# Mutating an antibody Fv against phage Pf3 G5P

The starting design was an antibody Fv that sat across the strands and neighbouring loops of G5P, a DNA-binding protein from Pseudomonas phage Pf3. Every structure, gain, loss and tie described here was computed rather than measured.

Target: MNIQITFTDSVRQGTSAKGNPYTFQEGFLHLEDKPFPLQCQFFVESVIPAGSYQVPYRINVNNGRPELAFDFKAMKRA

Starting design: VH: QVQLVQSGAEVKKPGSSVKVSCKASGGTFSNSAISWVRQAPGQGLEWMGRIFVIVDAANYAQKFQGRVTITADKSTSTAYMELSSLRSEDTAVYYCARNPSLGVVFLDYLGYWGQGTLVTVSS VL: DIQMTQSPSSVSASVGDRVTITCRASQGIKYPRAWYQQTPGKAPKLLIYAAASRASGVPSRFSGSGSGTDFTLTISSLQPEDFATYYCQQSDMDPTTFGPGTKVDIK

Co-folded model of the target and the binder:
């Protein structure tokens, strides 16, 4: 399953209290049944070049809750 | 069902500190973004800050920088907001609120709210 | 910081009326925009997210629209449970900010 995500240049980076680096990047999640995309903060391993992508995803169930797992390594420019 | 249950009302003297707790249940706490929003009597909503629990890192509104500390304890599924050097204008109801999430993707809306904690600062 | 204004600050209306609340940002914002409803003595409740999407369980009489600096919340046919204060929110940049509120009272 693929979903469209538009990443922007807006990035939050820092160091956690334990000293680990982290990156959150702004992106827009496009849903076919919604008139506007959802603004999100994506926890990413590295900054993604700004632009629109088709991103493979899976729905994992964790403690009875559905969660999206994105495969950014397999994503393609839209 | 996700629920956020906050600690009870507090009466504090000027110059002291208050620490309000927010216990999450019915959801996955470690993948949470927890915001704190206050509302003075008869006033609107004022965002104070947010913690991303997965990285244990908080961001604060500039107005509160230096006075507020937001923390989380994964073992108890509890977030905390501590406000120091209290003044009478800090009298307000303090809410915790959770951003909806899809794993490690956080929406910038406050979908779930605690019941609020009244903090009264008076001599 | 992005400042938010709301108009009107209050409105008196009857059951069945159409009510429109306008929110204006001090500078252009992208998506998302949100609206919250708050009844006295209770926590705010999310009504609209991403400018026009209704939160789960929100009746279809609530709709949102707008872009740039201006956006609106419309209640097409006011019901007794809709008498509350309504807040808009921008989350385009930290600190996220709310409008000052619009109180909807029964006439």
């Amino acid at each position: 399953m693929n979903i469209q995500i538009t990443f922007t240049d807006s990035v939050r980076q820092g160091t956690s209290a334990k000293g680990n680096p982290y990156t959150f990047q702004e992106g827009f999640l496009h849903l076919e049944d919604k008139p506007f995309p959802l603004q999100c903060q994506f926890f990413v391993e590295s900054v993604i070049p700004a632009g629109s992508y088709q991103v493979p995803y899976r729905i994992n169930v964790n403690n009875g809750r559905p969660e999206l797992a994105f495969d950014f390594k397999a994503m393609k420019r839209a | 069902q996700v629920q956020l249950v906050q600690s009870g009302a507090e009466v504090k003297k000027p110059g002291s500190s208050v620490k309000v707790s927010c216990k999450a249940s019915g959801g996955t706490f470690s993948n949470s973004a927890i915001s704190w929003v206050r509302q003075a009597p008869g006033q609107g909503l004022e965002w104070m800050g947010r913690i991303f629990v997965i990285v244990d890192a908080a961001n604060y509104a500039q107005k509160f920088q230096g006075r507020v500390t937001i923390t989380a304890d994964k073992s108890t599924s509890t977030a905390y907001m501590e406000l120091s050097s209290l003044r009478s204008e800090d009298t307000a109801v303090y809410y915790c609120a959770r951003n909806p999430s899809l794993g490690v993707v956080f929406l910038d809306y406050l979908g779930y709210w605690g019941q609020g904690t009244l903090v009264t600062v008076s001599s | 910081d992005i400042q938010m204004t709301q108009s009107p600050s209050s409105v008196s209306a009857s059951v069945g009326d159409r009510v429109t609340i306008t929110c204006r940002a001090s500078q252009g914002i992208k998506y998302p925009r949100a609206w919250y409803q708050q009844t006295p003595g209770k926590a705010p409740k999310l009504l609209i997210y991403a400018a026009a999407s209704r939160a789960s369980g929100v009746p279809s009489r609530f709709s949102g629209s707008g872009s740039g600096t201006d956006f609106t919340l419309t209640i097409s046919s006011l019901q007794p449970e809709d008498f509350a204060t309504y807040y808009c929110q921008q989350s385009d940049m930290d600190p996220t900010t709310f409008g000052p509120g619009t109180k909807v009272d029964i006439k």

Numbering runs sequentially along each chain, without an antibody scheme. Binder residues are marked heavy or light.

Heavy V104 and heavy F106 made backbone hydrogen bonds with target F43 and Q41, while heavy V105 and heavy L107 covered target L38, C40, F42 and F70. CDR-H2 rested on target Y22, F24 and F43. The light chain met target F28 and the stretch from K34 to Q39.

## Heavy V105T and light Y31N

Heavy V105 sat against target C40, F42 and F70, and light Y31 against target F36 and P37. The mutant ranked far worse than the start, and no reliable pose emerged. Both mutations put more polar groups at hydrophobic contacts, so either could have been responsible.

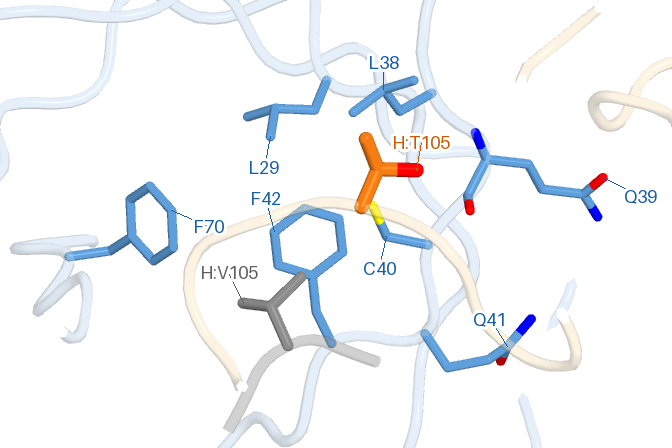
Heavy V105T overlaid on the earlier pose near target C40, F42 and F70, with the old side chain gray, the new one orange and target residues blue. Throughout, dashed lines are the polar contacts of just the one model drawn; some don't hold up in repeat predictions, and the text doesn't count them.

## Heavy L102Y and heavy D108G

Heavy L102 leaned on target L68, while heavy D108 only grazed target Q39 and Q41. The ranking was essentially unchanged, so the start remained the incumbent.

The tyrosine just brushed target L68, as the glycine did target Q39. Heavy V104 gained contact with target F70 and light S91 a hydrogen bond to target Q39, but light K30 and light P32 lost their packing. These shifts may have cancelled out.

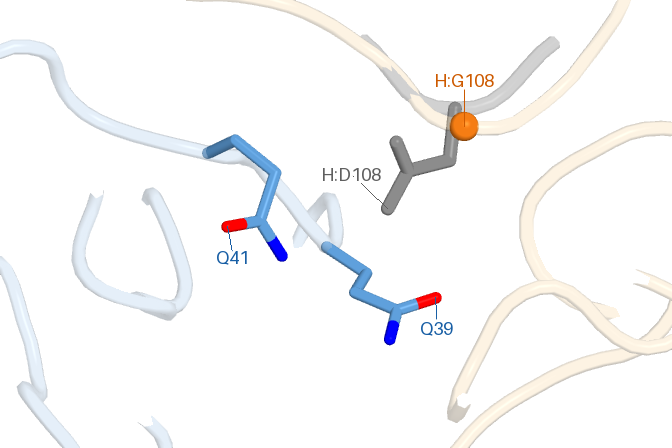
Heavy D108G beside target Q39 and Q41.

## Heavy I54F and heavy G103S

Heavy I54 lay on target F43, and heavy G103 skimmed target E67 and L68. This pair ranked far worse and could not be placed with confidence. The phenylalanine may have been too bulky, or CDR-H3 may have needed the backbone freedom of glycine.

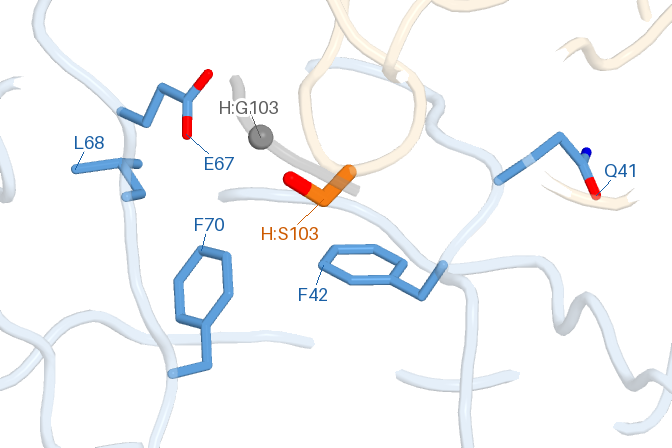
Heavy G103S overlaid on the earlier pose near target E67 and L68.

## Heavy G27L and heavy L107Y

Heavy G27 had only a glancing contact with target R65, whereas heavy L107 nestled against target L38 and C40. The modelled interaction got much weaker, leaving no trustworthy pose. A tyrosine crowding the leucine's site is plausible, although the glycine replacement could also have mattered.

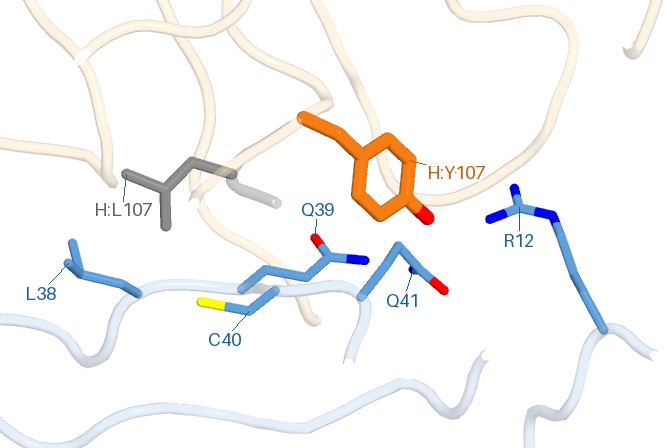
Heavy L107Y overlaid on the earlier pose near target L38 and C40.

## Light P32S

Light P32, in CDR-L1, rested against target Q39. The mutant ranked better and became the incumbent.

Serine kept that contact and added a hydrogen bond to the same glutamine. Proline has no donor to offer an amide, while a small hydroxyl can donate or accept, which probably explains the gain.

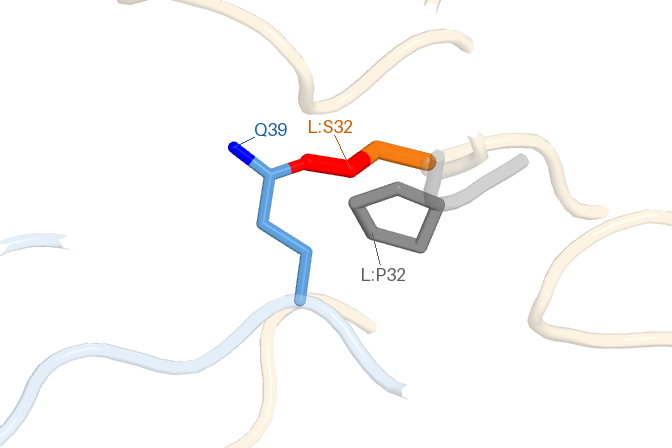
Light P32S beside target Q39.

## Heavy A57F and light S53R

Heavy A57 sat on target Y22, and light S53 lay just within reach of target K34. Against the new incumbent, the mutant ranked far worse. Its pose was uncertain, but phenylalanine might not have fitted the alanine's space, and arginine would have brought positive charge close to a lysine.

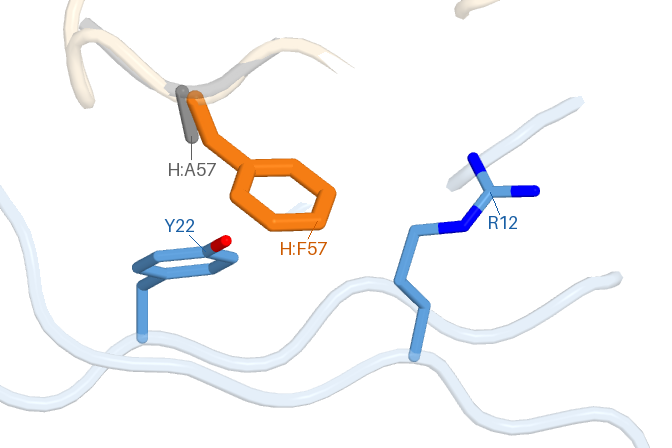
Heavy A57F overlaid on the earlier pose near target R12 and Y22.

## Heavy G27W and heavy F52V

Heavy G27 grazed target R65, and heavy F52 met the ring of target F24. The modelled interaction weakened sharply, with no dependable pose. Losing an aromatic contact could account for that, but so could bulk at heavy position 27, which this mutant shared with the earlier leucine version.

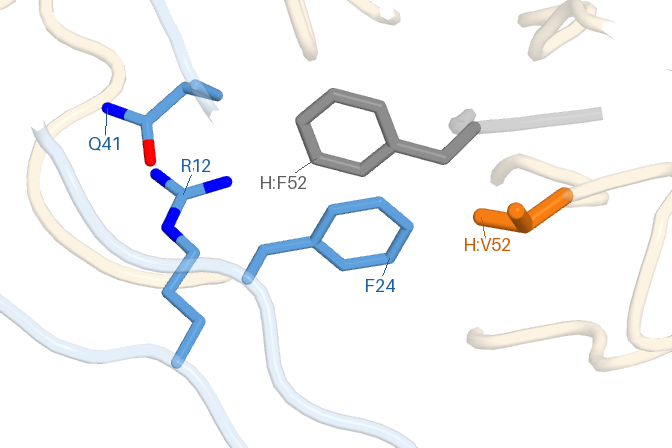
Heavy F52V with target R12, F24 and Q41.

## Light Y49G

Light Y49, a framework residue, lay against target L38. This single mutation ranked far worse, and the complex no longer had a convincing pose. Removing the whole side chain probably cost that packing and may have loosened the support for CDR-L2.

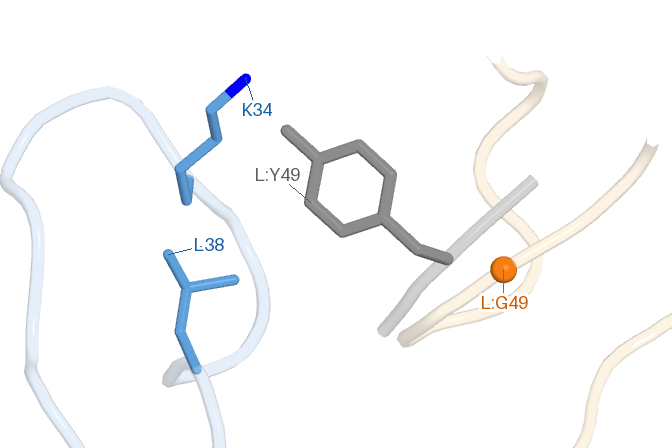
Light Y49G beside target K34 and L38.

## Heavy F106Y and light A51I

Heavy F106 touched target F24 and paired its backbone with target Q41, while light A51 touched target F36. The modelled interaction got stronger, and both mutations joined light P32S in the incumbent.

Both new residues kept the old contacts. Target Q39 gained packing from light K30 and a backbone hydrogen bond from light Y31, though it lost packing from heavy D108. The bond from heavy N31 to target E67 also disappeared. Isoleucine may have covered target F36 more fully, or the pair may have settled CDR-L1, but neither mutation can take the credit alone.

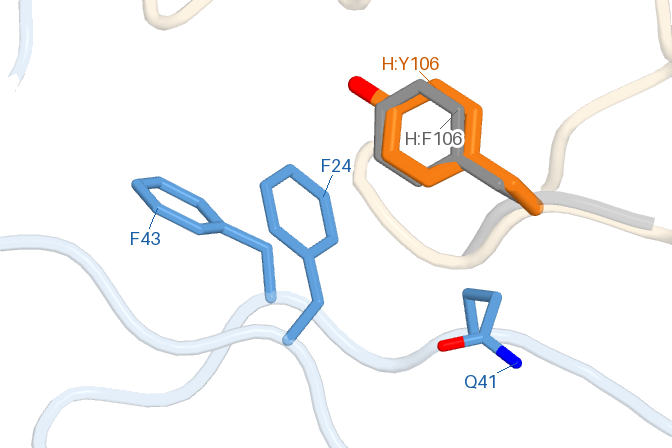
Heavy F106Y with target F24, Q41 and F43.

## Light S32E and light D94T

Light S32 hydrogen-bonded to target Q39, and light D94 formed a salt bridge with target R12. The result ranked far worse than the incumbent.

Glutamate still touched target Q39 but made no hydrogen bond to it, and threonine hardly reached target R12. Light K30 lost a salt bridge to target E26, and light Y31 its bond to target Q39. New hydrogen bonds from heavy N31 and heavy D108 apparently could not make up for the disrupted light-chain network.

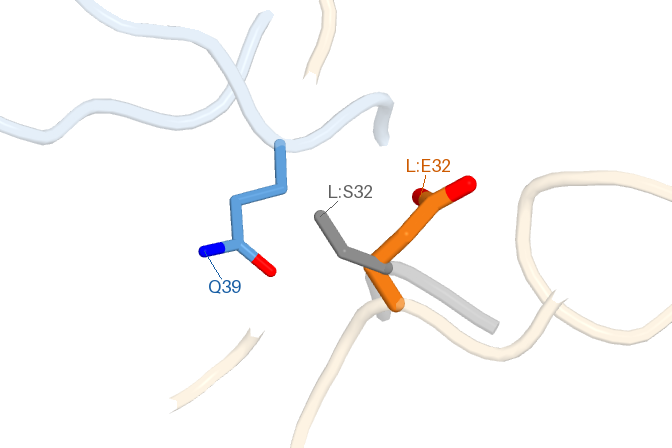
Light S32E beside target Q39.

## Heavy N31H

By this point heavy N31 made only faint contact with target E67. The mutant ranked about level and was not kept. Histidine restored a hydrogen bond to that glutamate, but a bond at the rim may be worth little more than the bonds to water it replaces.

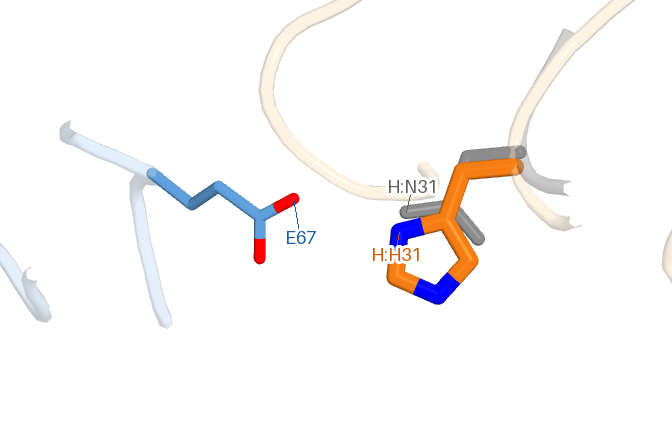
Heavy N31H beside target E67.

## Light S32Y and light Y49F

Light S32 bonded to target Q39, while light Y49 touched target L38 and, in this incumbent, hydrogen-bonded to target K34. The modelled interaction became much weaker, and the pose was unresolved. Tyrosine was probably too large for the serine's site, though losing the hydroxyl at light position 49 may have contributed.

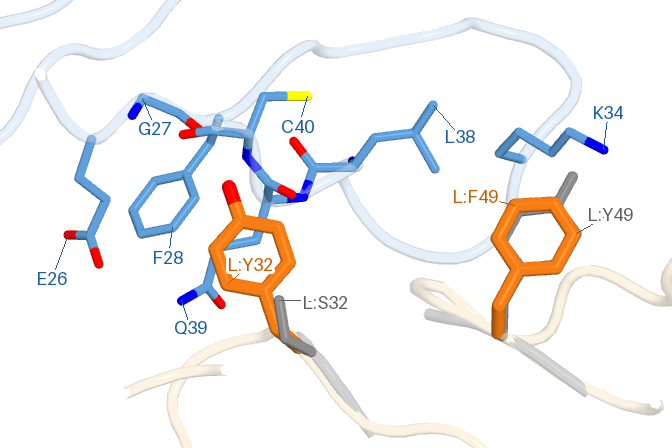
Light S32Y and light Y49F overlaid on the earlier pose near target K34, L38 and Q39.

## Heavy R50S and heavy F52R

Heavy R50 sat near the similarly charged target R12, and heavy F52 lay on target F24. Together the mutations ranked far worse.

Serine made no lasting target contact. The new arginine lay against target F24 and Q41 but was itself close to target R12. The pair therefore seems to have relocated the repulsion while giving up an aromatic ring.

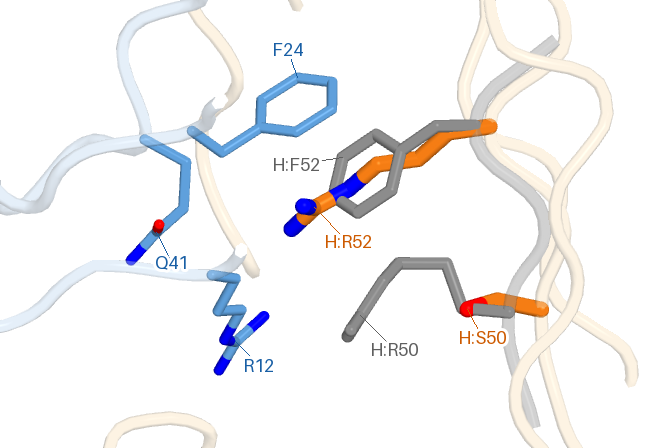
Heavy R50S and heavy F52R with target R12, F24 and Q41.

## Heavy F52Y

This mutation added a hydroxyl to the ring of heavy F52, the partner of target F24. The ranking hardly moved, and the incumbent stayed. Tyrosine preserved the packing and hydrogen-bonded to target R12. Alongside the valine and arginine mutants, this suggests that the ring mattered more than the extra bond, although both of those carried a second mutation.

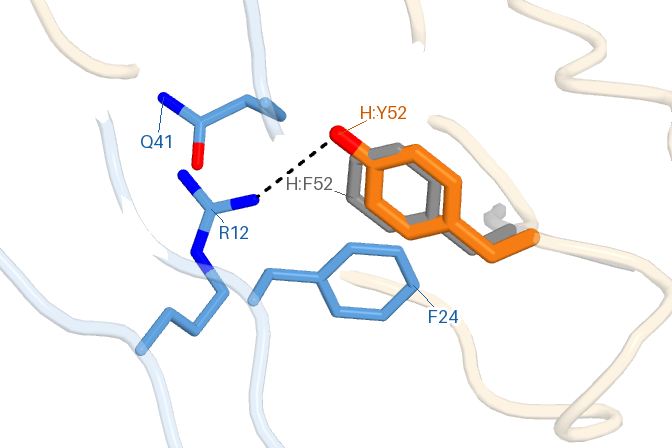
Heavy F52Y with target R12, F24 and Q41.

## Heavy V55P

Heavy V55 was tucked among target Y22, F24 and F43. With proline there, the modelled interaction got weaker. Proline touched the same rings, and heavy N31 regained its bond to target E67, so the contacts do not explain the loss. Strain in the CDR-H2 backbone is one possibility.

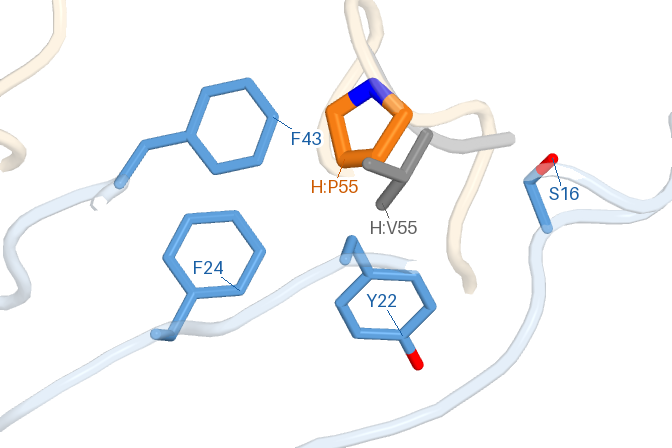
Heavy V55P among target Y22, F24 and F43.

## Heavy N99Q and light D92N

Heavy N99 had no persistent target contact. Light D92 hydrogen-bonded to target Q39 but sat near another acid, target E26. The mutant ranked better, and both mutations were kept.

Light N92 held the hydrogen bond without the negative charge, so relief of repulsion is the likely reason. Heavy Q99 still made no steady contact, though an indirect effect on CDR-H3 cannot be excluded.

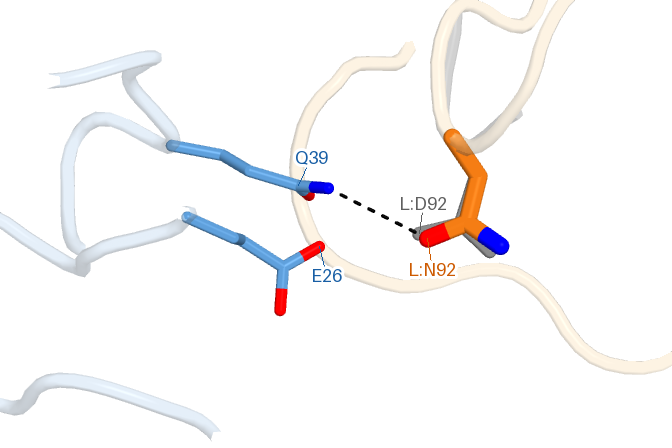
Light D92N with target E26 and Q39.

## The resulting design and what G5P wants

That mutant was the best overall and ranked far better than the start, with a confidently predicted interface. It carried heavy N99Q and F106Y together with light P32S, A51I and D92N.

Final design: VH: QVQLVQSGAEVKKPGSSVKVSCKASGGTFSNSAISWVRQAPGQGLEWMGRIFVIVDAANYAQKFQGRVTITADKSTSTAYMELSSLRSEDTAVYYCARQPSLGVVYLDYLGYWGQGTLVTVSS VL: DIQMTQSPSSVSASVGDRVTITCRASQGIKYSRAWYQQTPGKAPKLLIYAIASRASGVPSRFSGSGSGTDFTLTISSLQPEDFATYYCQQSNMDPTTFGPGTKVDIK

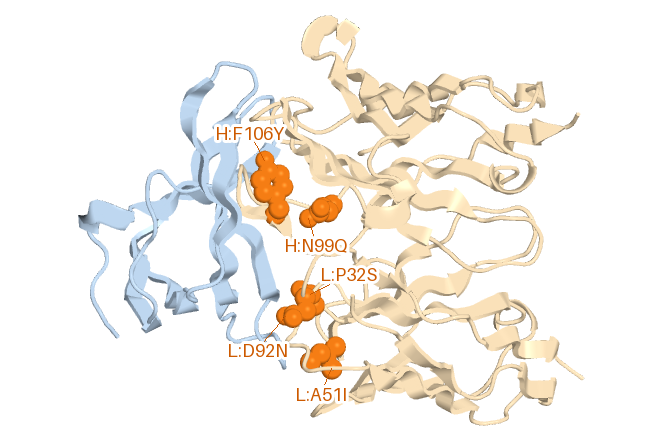
The final complex, with the target pale blue, the binder pale orange and side chains that differ from the start as orange spheres.

The predictions favor a CDR-H3 that pairs its backbone with target Q41 and F43, with aliphatic side chains at heavy 105 and 107 and an aromatic one at heavy 106. Around target Y22, F24 and F43, they favor phenylalanine or tyrosine at heavy 52 and compact hydrophobic residues at heavy 54, 55 and 57. On the light chain, they favor tyrosines at 31 and 49, along with nonpolar cover for target F36 from light 51.

The clearest predicted gain came at target Q39, which suited a small hydrogen-bonding residue at light 32. The best design also had a neutral amide at light 92 and salt bridges from light K30 to target E26 and from light D94 to target R12.

The predictions argue against stripping light Y49 or putting proline at heavy 55. Less certainly, since those mutations came in pairs, they disfavor large rings at snug sites, polar groups on hydrophobic patches and acids near target E26. An extra hydrogen bond to target E67 or R12 brought no clear predicted benefit by itself.